Redesigning a nanobody against a DUF6869 protein

The starting design was a nanobody that sat with all three binding loops against helices and loops of its target, a DUF6869 domain-containing protein from Rhodobacterales. Every structure and outcome here came from computation, with no experimental confirmation.

Target: MIPRATVAAALDLPADTDALPEGDLPVDRLARRMLDAMARPDTDETNLWTLDLFHHLCRSAPDLALDTVLAMLDAAPDSAAEIGAGPLTDLMTASGAEVIDRIEGDDRPALTDALREVDATTFEHPFLRARIEAAQG

Starting nanobody: EVQLLESGGGEVQPGGSLRLSCAASGFKIDNYSMSWYRQAPGKQREWVSHIFSVMLPHYAESVKGRFTISRDNAKNTLYLQMSSLRAEDTAVYYCARVRLVKGSSSYVWGQGTLVTVKP

This is the structural model for those sequences.
Amino acid sequence: MIPRATVAAALDLPADTDALPEGDLPVDRLARRMLDAMARPDTDETNLWTLDLFHHLCRSAPDLALDTVLAMLDAAPDSAAEIGAGPLTDLMTASGAEVIDRIEGDDRPALTDALREVDATTFEHPFLRARIEAAQG
Amino acid sequence: EVQLLESGGGEVQPGGSLRLSCAASGFKIDNYSMSWYRQAPGKQREWVSHIFSVMLPHYAESVKGRFTISRDNAKNTLYLQMSSLRAEDTAVYYCARVRLVKGSSSYVWGQGTLVTVKP
């Protein structure tokens, strides 16, 4: 669950905004909306905000961002390359140190596939870079 | 004040190349989805390309393989590299900052830059 106030803040909306649905946002719903946004950005503008929310979560709530990546991989394992090149790269760039333990402990083949799209050479921290490289296999 | 300033338009021969730039001020471009749109004479404005805040580019089918969207976060600048240009690419090109939320959607538009591909 992603708190409604978090969604509003990420989108530069007031906490009491009427522009958002009532209640908190389930991670699996966010994941499905992100997959739709990534597949149809030119014909379905309804879900584009989810990518901005996810970018915010990478920095403000890295564990929720990782939960969302894993939910995307479970729902669309054939999209692992795109999930790796976009959302997972954004998460690792922003908060890789905070999530690398969980990534190392996860054995989903789709996560390994997504990780291979993360360019480890762009990471300045040599210990994080080495751990990313090891997780890529 | 939020502003987008396009440049790099001009005349080219068919098969030629141009690089469009969009300098942003008043916000950081990596925090938003950024887009290129175009409007040919007598037509509606149409989407060309999008780069999401999560770093993924996306392209209209008519430009795939010929156009590349990118950004330089240090310069706060969005780019569109256009190659293999055709007469039908002639249009005014606009960059846009996009936030779409039901009931609170916003677009910030640049002034546009003209691209003319001579027949």

With each chain numbered sequentially, the binder's CDR1 loop hydrogen-bonded to target Asp12 and His55. CDR2 covered a patch including target Pro41, Leu51 and Gly86, while CDR3 reached target Leu11, Glu45 and Trp49. Each round made swaps in the incumbent, the best design so far, and they were carried forward only if the variant displaced it.

Round 1 tried L100I and Y107L in CDR3. Leu100 had rested against target Glu45 and Leu48, and Tyr107 had hydrogen-bonded to Glu45. The variant's predicted binding outperformed the start, making it the incumbent. The pose shifted, with Ile100 meeting target Ala19, Leu20 and Trp49 and Leu107 staying against Glu45. That greasier setting probably suited isoleucine, though new hydrogen bonds elsewhere may also have helped.

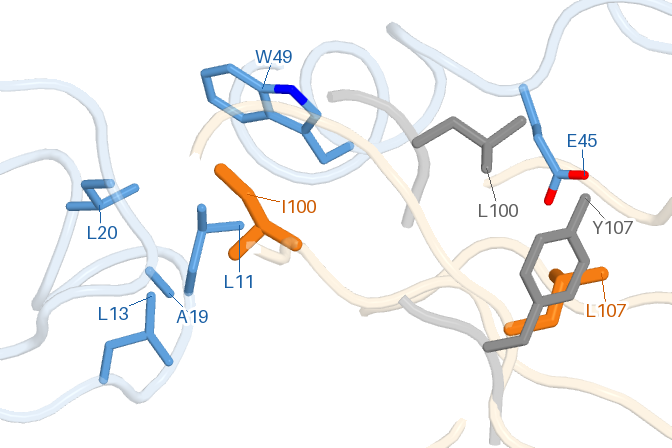
L100I and Y107L near target Leu20, Glu45 and Trp49, with the old binder overlaid on the new pose, old side chains gray, new ones orange and target residues blue. The close-ups each come from a single predicted structure, whose polar contacts are dashed; the text goes by what most predictions agree on, which may be fewer bonds.

Round 2 paired V54T with S105R. In CDR2, Val54 had touched target Leu51, His55 and Asp90; in CDR3, Ser105 had hydrogen-bonded to the target backbone at Glu45, Thr46, Leu48 and Trp49. The swaps gave a severely compromised predicted affinity. No reliable pose emerged, perhaps because arginine could not fit serine's niche or threonine made a packing site polar.

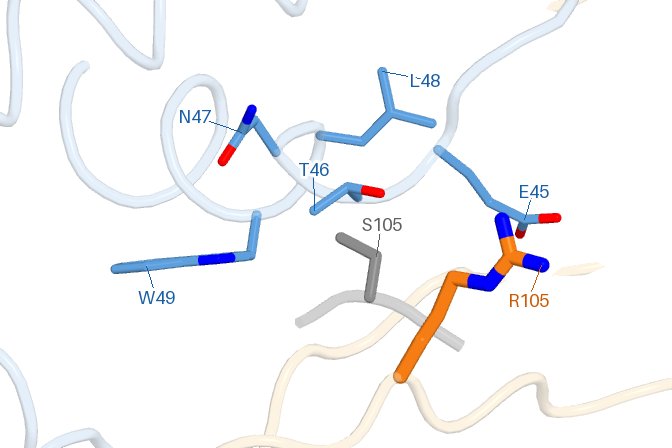
S105R, overlaid on the earlier pose, near target Glu45 through Trp49.

Round 3 combined S53R, H58L and S104G. In CDR2, Ser53 had hydrogen-bonded to target Leu51, Asp52 and His55, and His58 had touched target Pro41. CDR3's Ser104 had grazed target Thr46 and Trp49. Following these swaps, the nanobody was predicted to bind far more weakly. Its placement became uncertain, possibly through crowding by Arg53.

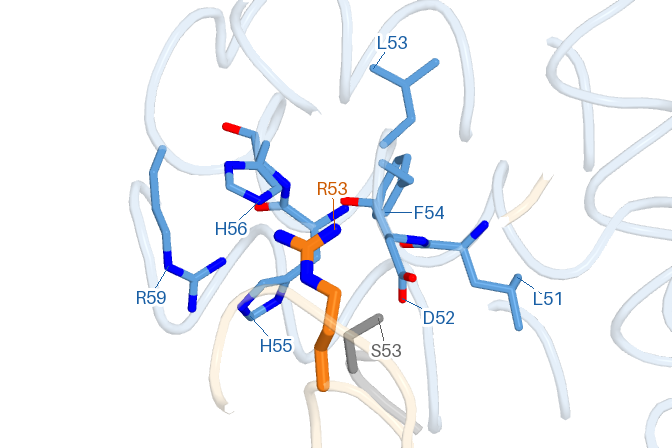
S53R, overlaid on the earlier pose, near target Leu51, Asp52 and His55.

Round 4 made Y32F and S105H. CDR1's Tyr32 had hydrogen-bonded to target Leu11 and Asp12, and Ser105 still held the target backbone. Modelled binding fell far below the incumbent's. There was no dependable pose to inspect, but losing both hydroxyls was a plausible cause.

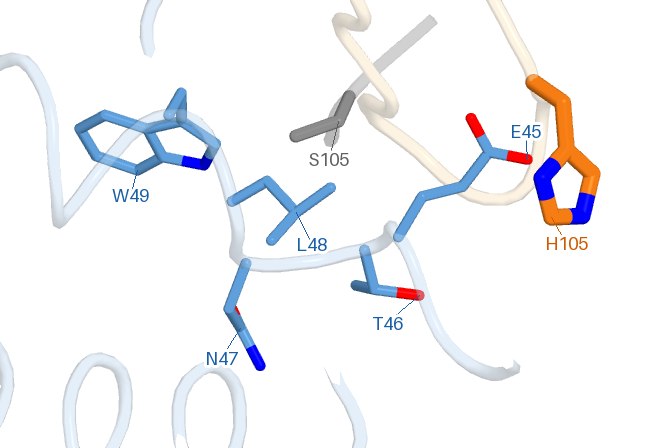
S105H, overlaid on the earlier pose, near target Glu45 through Trp49.

Round 5 brought S33F, S53V, V54F and V98P. CDR1's Ser33, like Ser53, had hydrogen-bonded to target Asp52. Val54 had touched target Leu51, His55 and Asp90, and CDR3's Val98 had met target Leu48. Predicted affinity improved, and all four swaps were kept.

Phe33 now lay against target Pro41, Leu48 and Leu51, Val53 against target His55, and Pro98 against target Leu48 and Trp49. The binder's Phe54 reached the target's Leu51, Phe54, Gly86, Pro87 and Asp90. Together, the swaps probably buried enough nonpolar surface to outweigh the lost hydrogen bonds.

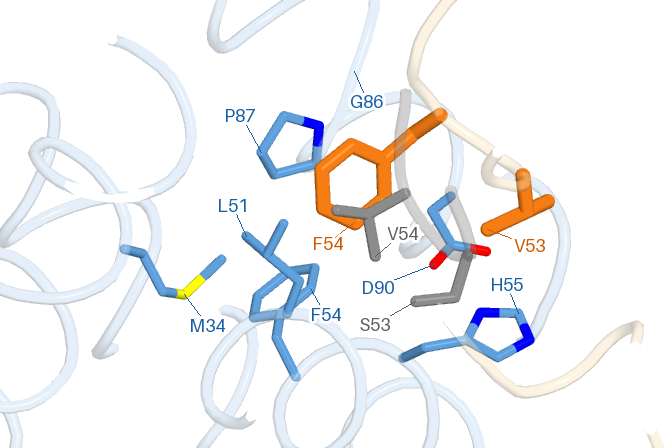
V54F and S53V near target Leu51, Phe54, His55 and Pro87.

Round 6 tested Y32H and S105A. Tyr32 had hydrogen-bonded to target Asp12 and leaned on target Asp52, while Ser105 by now only brushed target Glu45. The resulting binder was expected to bind more strongly and became the incumbent. His32 hydrogen-bonded to both aspartates, Ala105 touched target Thr46, and the binder's Arg97 gained a salt bridge to Asp12. Histidine's two ring nitrogens likely suited this acidic pair, and the serine had little left to lose.

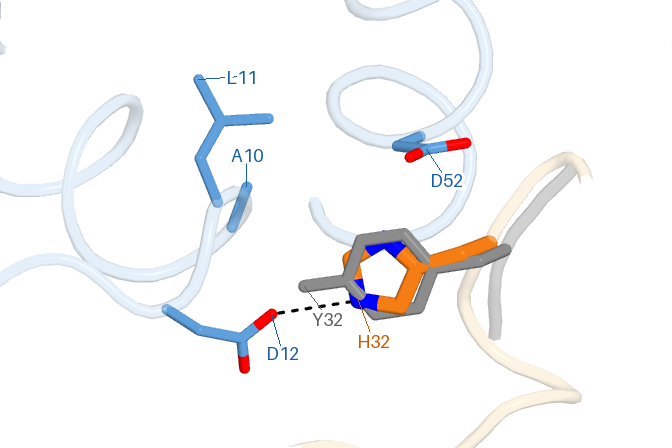
Y32H near target Asp12 and Asp52.

Round 7 made G26M and H32R in CDR1, where Gly26 had skimmed target Asp12 and His32 had bridged the aspartates. The variant's predicted binding underperformed the incumbent's. Met26 found no lasting contact. Arg32 formed a salt bridge with Asp12 and bonded to the backbone of target Ala10, but lost the hydrogen bond to target Asp52, suggesting that geometry mattered beyond charge.

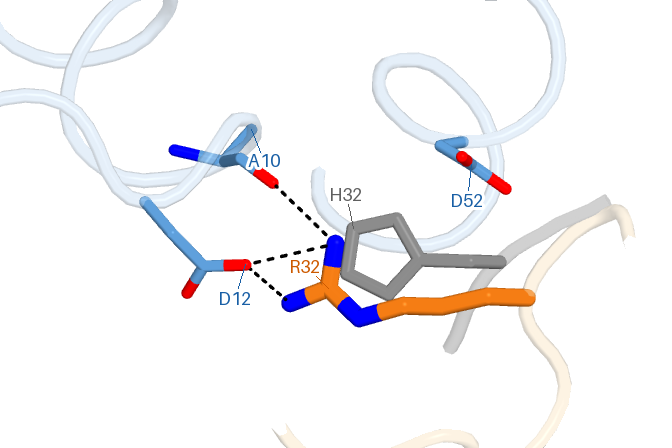
H32R near target Ala10, Asp12 and Asp52.

Round 8 tried F27N and K102Y. CDR1's Phe27 had lightly touched target Asp12, and CDR3's Lys102 had shared a backbone hydrogen bond with target Ala19. Computed affinity was compromised. Asn27 kept the light touch, while Tyr102 merely grazed target Asp18 and Ala19, so the missing backbone bond may have contributed.

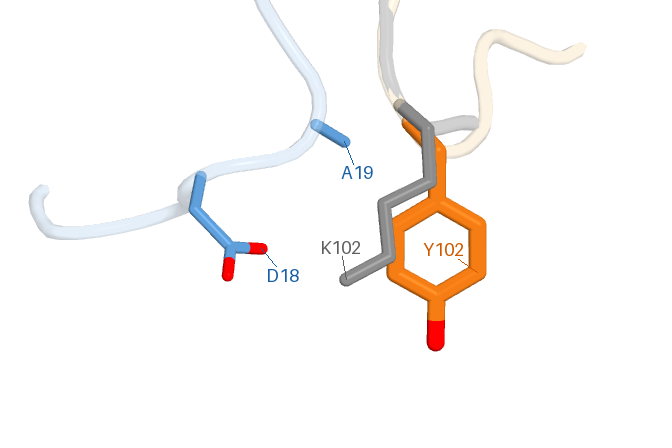
K102Y near target Asp18 and Ala19.

Round 9 introduced H50Y and M55S at CDR2 positions that both touched target Pro41. Afterward, the nanobody was predicted to bind much more weakly. Tyr50 stayed on Pro41, but Ser55 moved to target Gly86, Thr89 and Asp90, and the binder's Phe33 and Phe52 lost packing contacts. New hydrogen bonds apparently could not repay the disturbed packing.

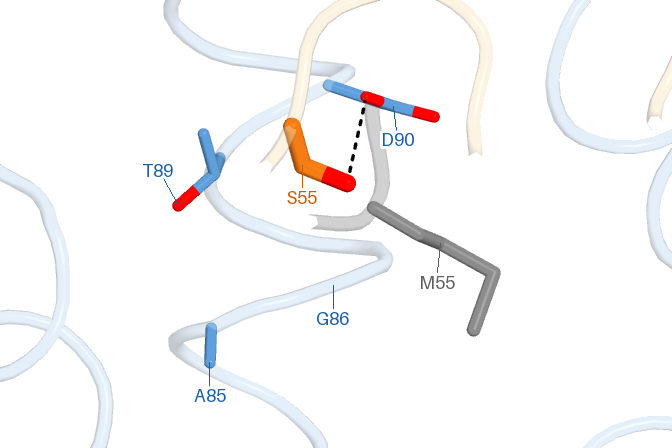
M55S near target Gly86, Thr89 and Asp90, with the old binder overlaid on the new pose.

Round 10 combined H32F, V53Y, V101S and G103D. His32 had bridged the target aspartates and Val53 had touched target His55. In CDR3, Val101 had brushed target Ala19 and Gly103 had bonded to its backbone. Modelled binding trailed the incumbent's badly. Tyr53 added contact with target Asp90 and Ser101 changed little, but Phe32 packed without hydrogen bonds and Asp103 let go of Ala19. Those polar losses were likely costly.

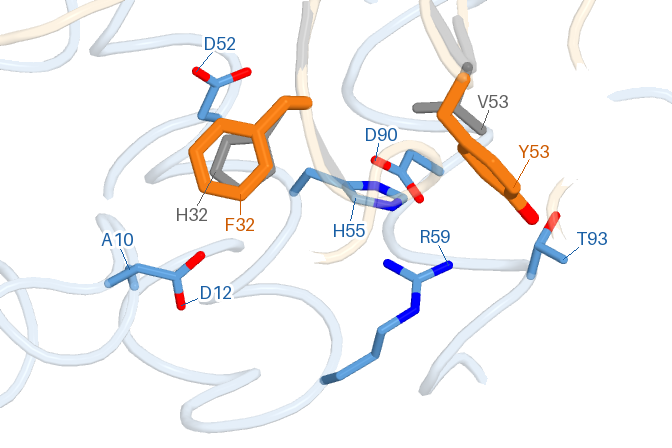
H32F and V53Y near target Asp12, Asp52, His55 and Asp90.

Round 11 tested H32F, F52S and I100L. Besides His32's bridge, this involved CDR2's Phe52, on target Leu51 and His55, and Ile100, on target Leu11, Leu20 and Trp49. Predicted affinity dropped sharply. No convincing pose remained, perhaps because all three loops were disturbed at once.

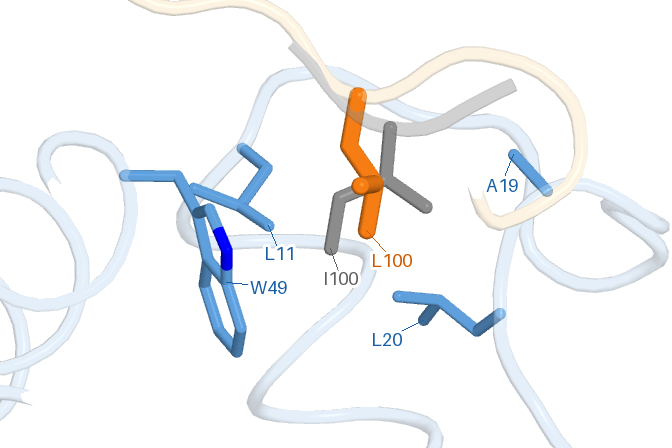
I100L near target Leu11, Leu20 and Trp49.

Round 12 made F52R, F54V, K102H and L107T. Both phenylalanines had touched target Leu51, Lys102 had bonded to target Ala19, and Leu107 had rested on target Glu45. Following the swaps, binding was expected to be far weaker. The binder could not be placed reliably, and removing two aromatic rings from CDR2 was one likely reason.

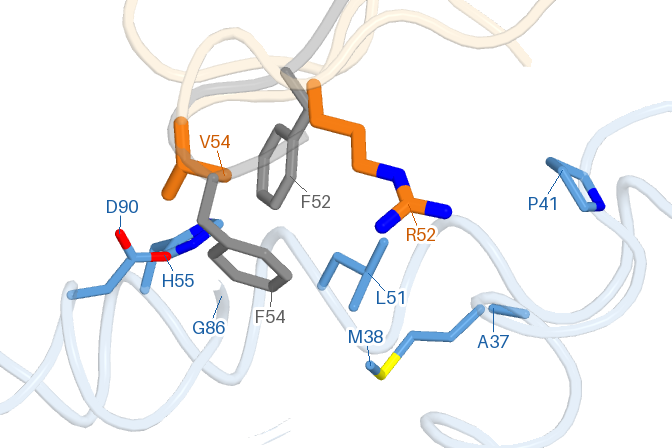
F54V and F52R near target Met38, Leu51 and His55.

Round 13 brought D30E, F52L, V53M and G103F. CDR1's Asp30 had grazed target His55, Phe52 and Val53 had pressed against it, and Gly103 had bonded to target Ala19. The variant greatly underperformed the incumbent in predicted binding. Phe103 added packing around target Leu20 and Met53 reached target Arg59, but Glu30 had no stable partner, and binder residues 52 and 54 both left target Leu51. Gains at the edge seemingly could not offset losses at the center.

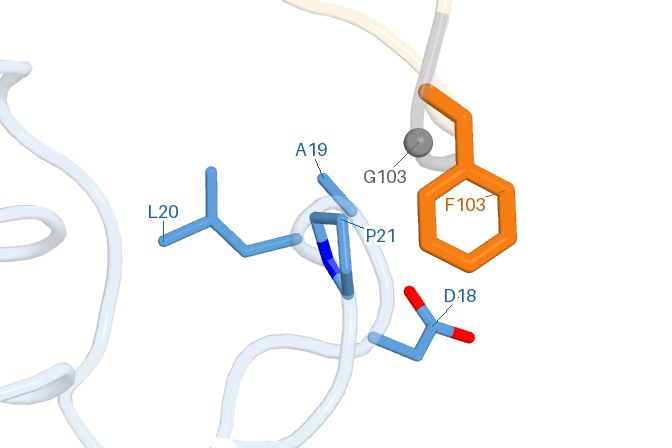
G103F near target Ala19, Leu20 and Pro21.

Round 14 tried P57I and H58K in CDR2 with S106G in CDR3, none at a position then in steady contact with the target. The swaps improved computed affinity and produced a new incumbent. Ile57 and Lys58 stayed out of contact, and Gly106 only brushed target Glu45. Elsewhere, the binder's Met55 gained target Met38 and Leu51, while its Lys102 lost a backbone bond. The swapped residues' contacts did not explain the gain, which may have come from altered loop shape.

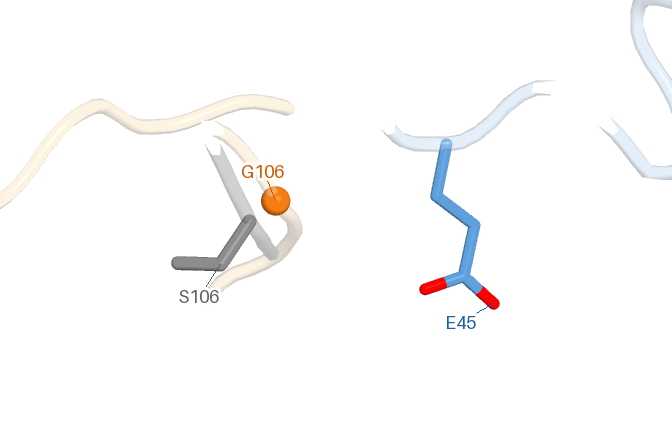
S106G near target Glu45.

Round 15 combined F33W, F54Y, I100L and G103E. The two phenylalanines had shared target Leu51, Ile100 had touched target Leu11, Leu20 and Trp49, and Gly103 had bonded to target Ala19. This nanobody was predicted to bind far more weakly. Glu103 kept the bond, but Trp33 lost target Pro41 and Leu48, Leu100 lost Leu20, and Tyr54 had no steady contact. The aromatic sites may have lacked room for a larger ring or an added hydroxyl.

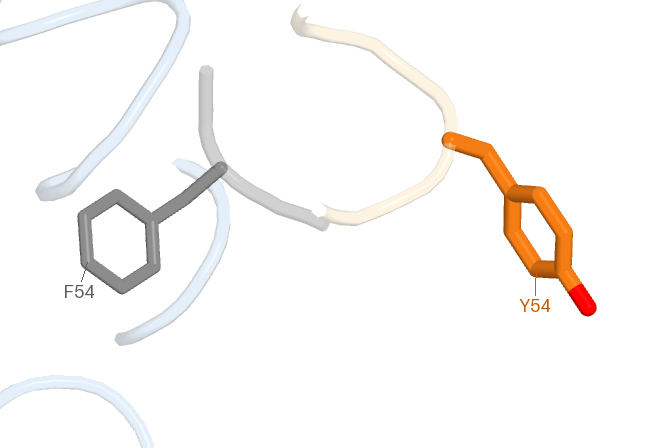
F54Y, with the old binder overlaid on the new pose and no target residue close enough to draw.

Round 16 paired N31R with G103L. CDR1's Asn31 had skimmed target Asp52 and His55, and Gly103 still held target Ala19. Predicted binding roughly paralleled that of the incumbent, which stayed. Leu103 kept the backbone bond and added target Leu20 and Pro21, while Arg31 approached the similarly charged target Arg59. Packing and repulsion may have cancelled out.

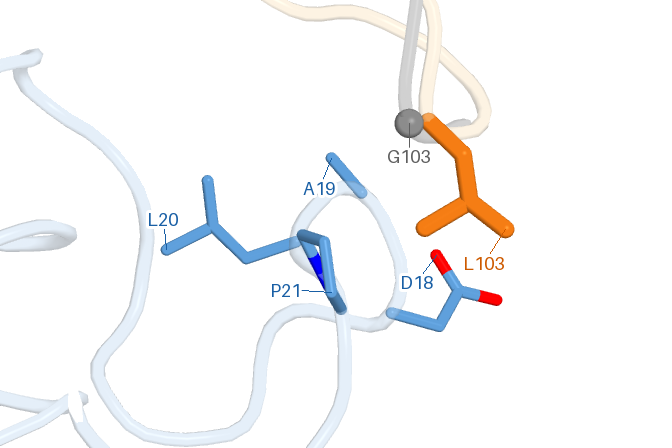
G103L near target Ala19, Leu20 and Pro21.

Round 17 made G26S and F54L. Gly26 had grazed target Asp12, and the binder's Phe54 had filled the site around target Leu51 and Pro87. Modelled affinity was heavily compromised. Ser26 touched as lightly as glycine had, but Leu54 retained only target Asp90, suggesting that leucine could not span the surface the ring had covered.

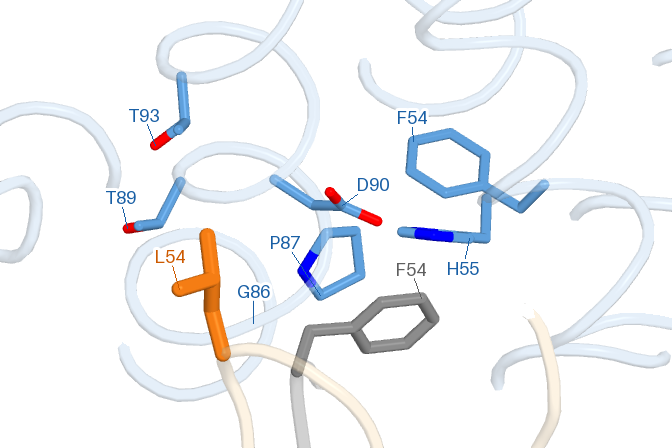
F54L near target Phe54, Gly86, Pro87 and Asp90.

The best design came from round 14 and carried the swaps of rounds 1, 5, 6 and 14. It had a confidently modelled interface and was predicted to bind far better than the start.

Final nanobody: EVQLLESGGGEVQPGGSLRLSCAASGFKIDNHFMSWYRQAPGKQREWVSHIFVFMLIKYAESVKGRFTISRDNAKNTLYLQMSSLRAEDTAVYYCARPRIVKGSAGLVWGQGTLVTVKP

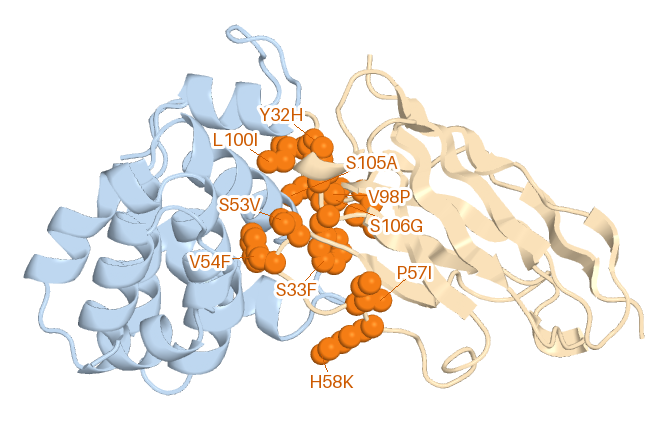
The final complex, with the target pale blue, the binder pale orange and side chains changed from the start as orange spheres.

The predictions favored a nonpolar center on the binder: phenylalanines at 33, 52 and 54 and methionine at 55 around target Leu51, with Val53 on target His55. In CDR3, they favored Pro98 and Ile100 against target Trp49. Around that center, the preferred polar contacts were His32 bridging target Asp12 and Asp52, Arg97 pairing with Asp12, and a backbone bond from position 103 to target Ala19, which survived several side chains but was lost in the variant carrying aspartate.

The same predictions argued against replacing the central phenylalanines, even with close relatives, and against serine at 55, arginine or phenylalanine at 32 and, at least in the earlier pose, bulky residues at 105. Because every round changed several residues, these preferences applied most securely in combination.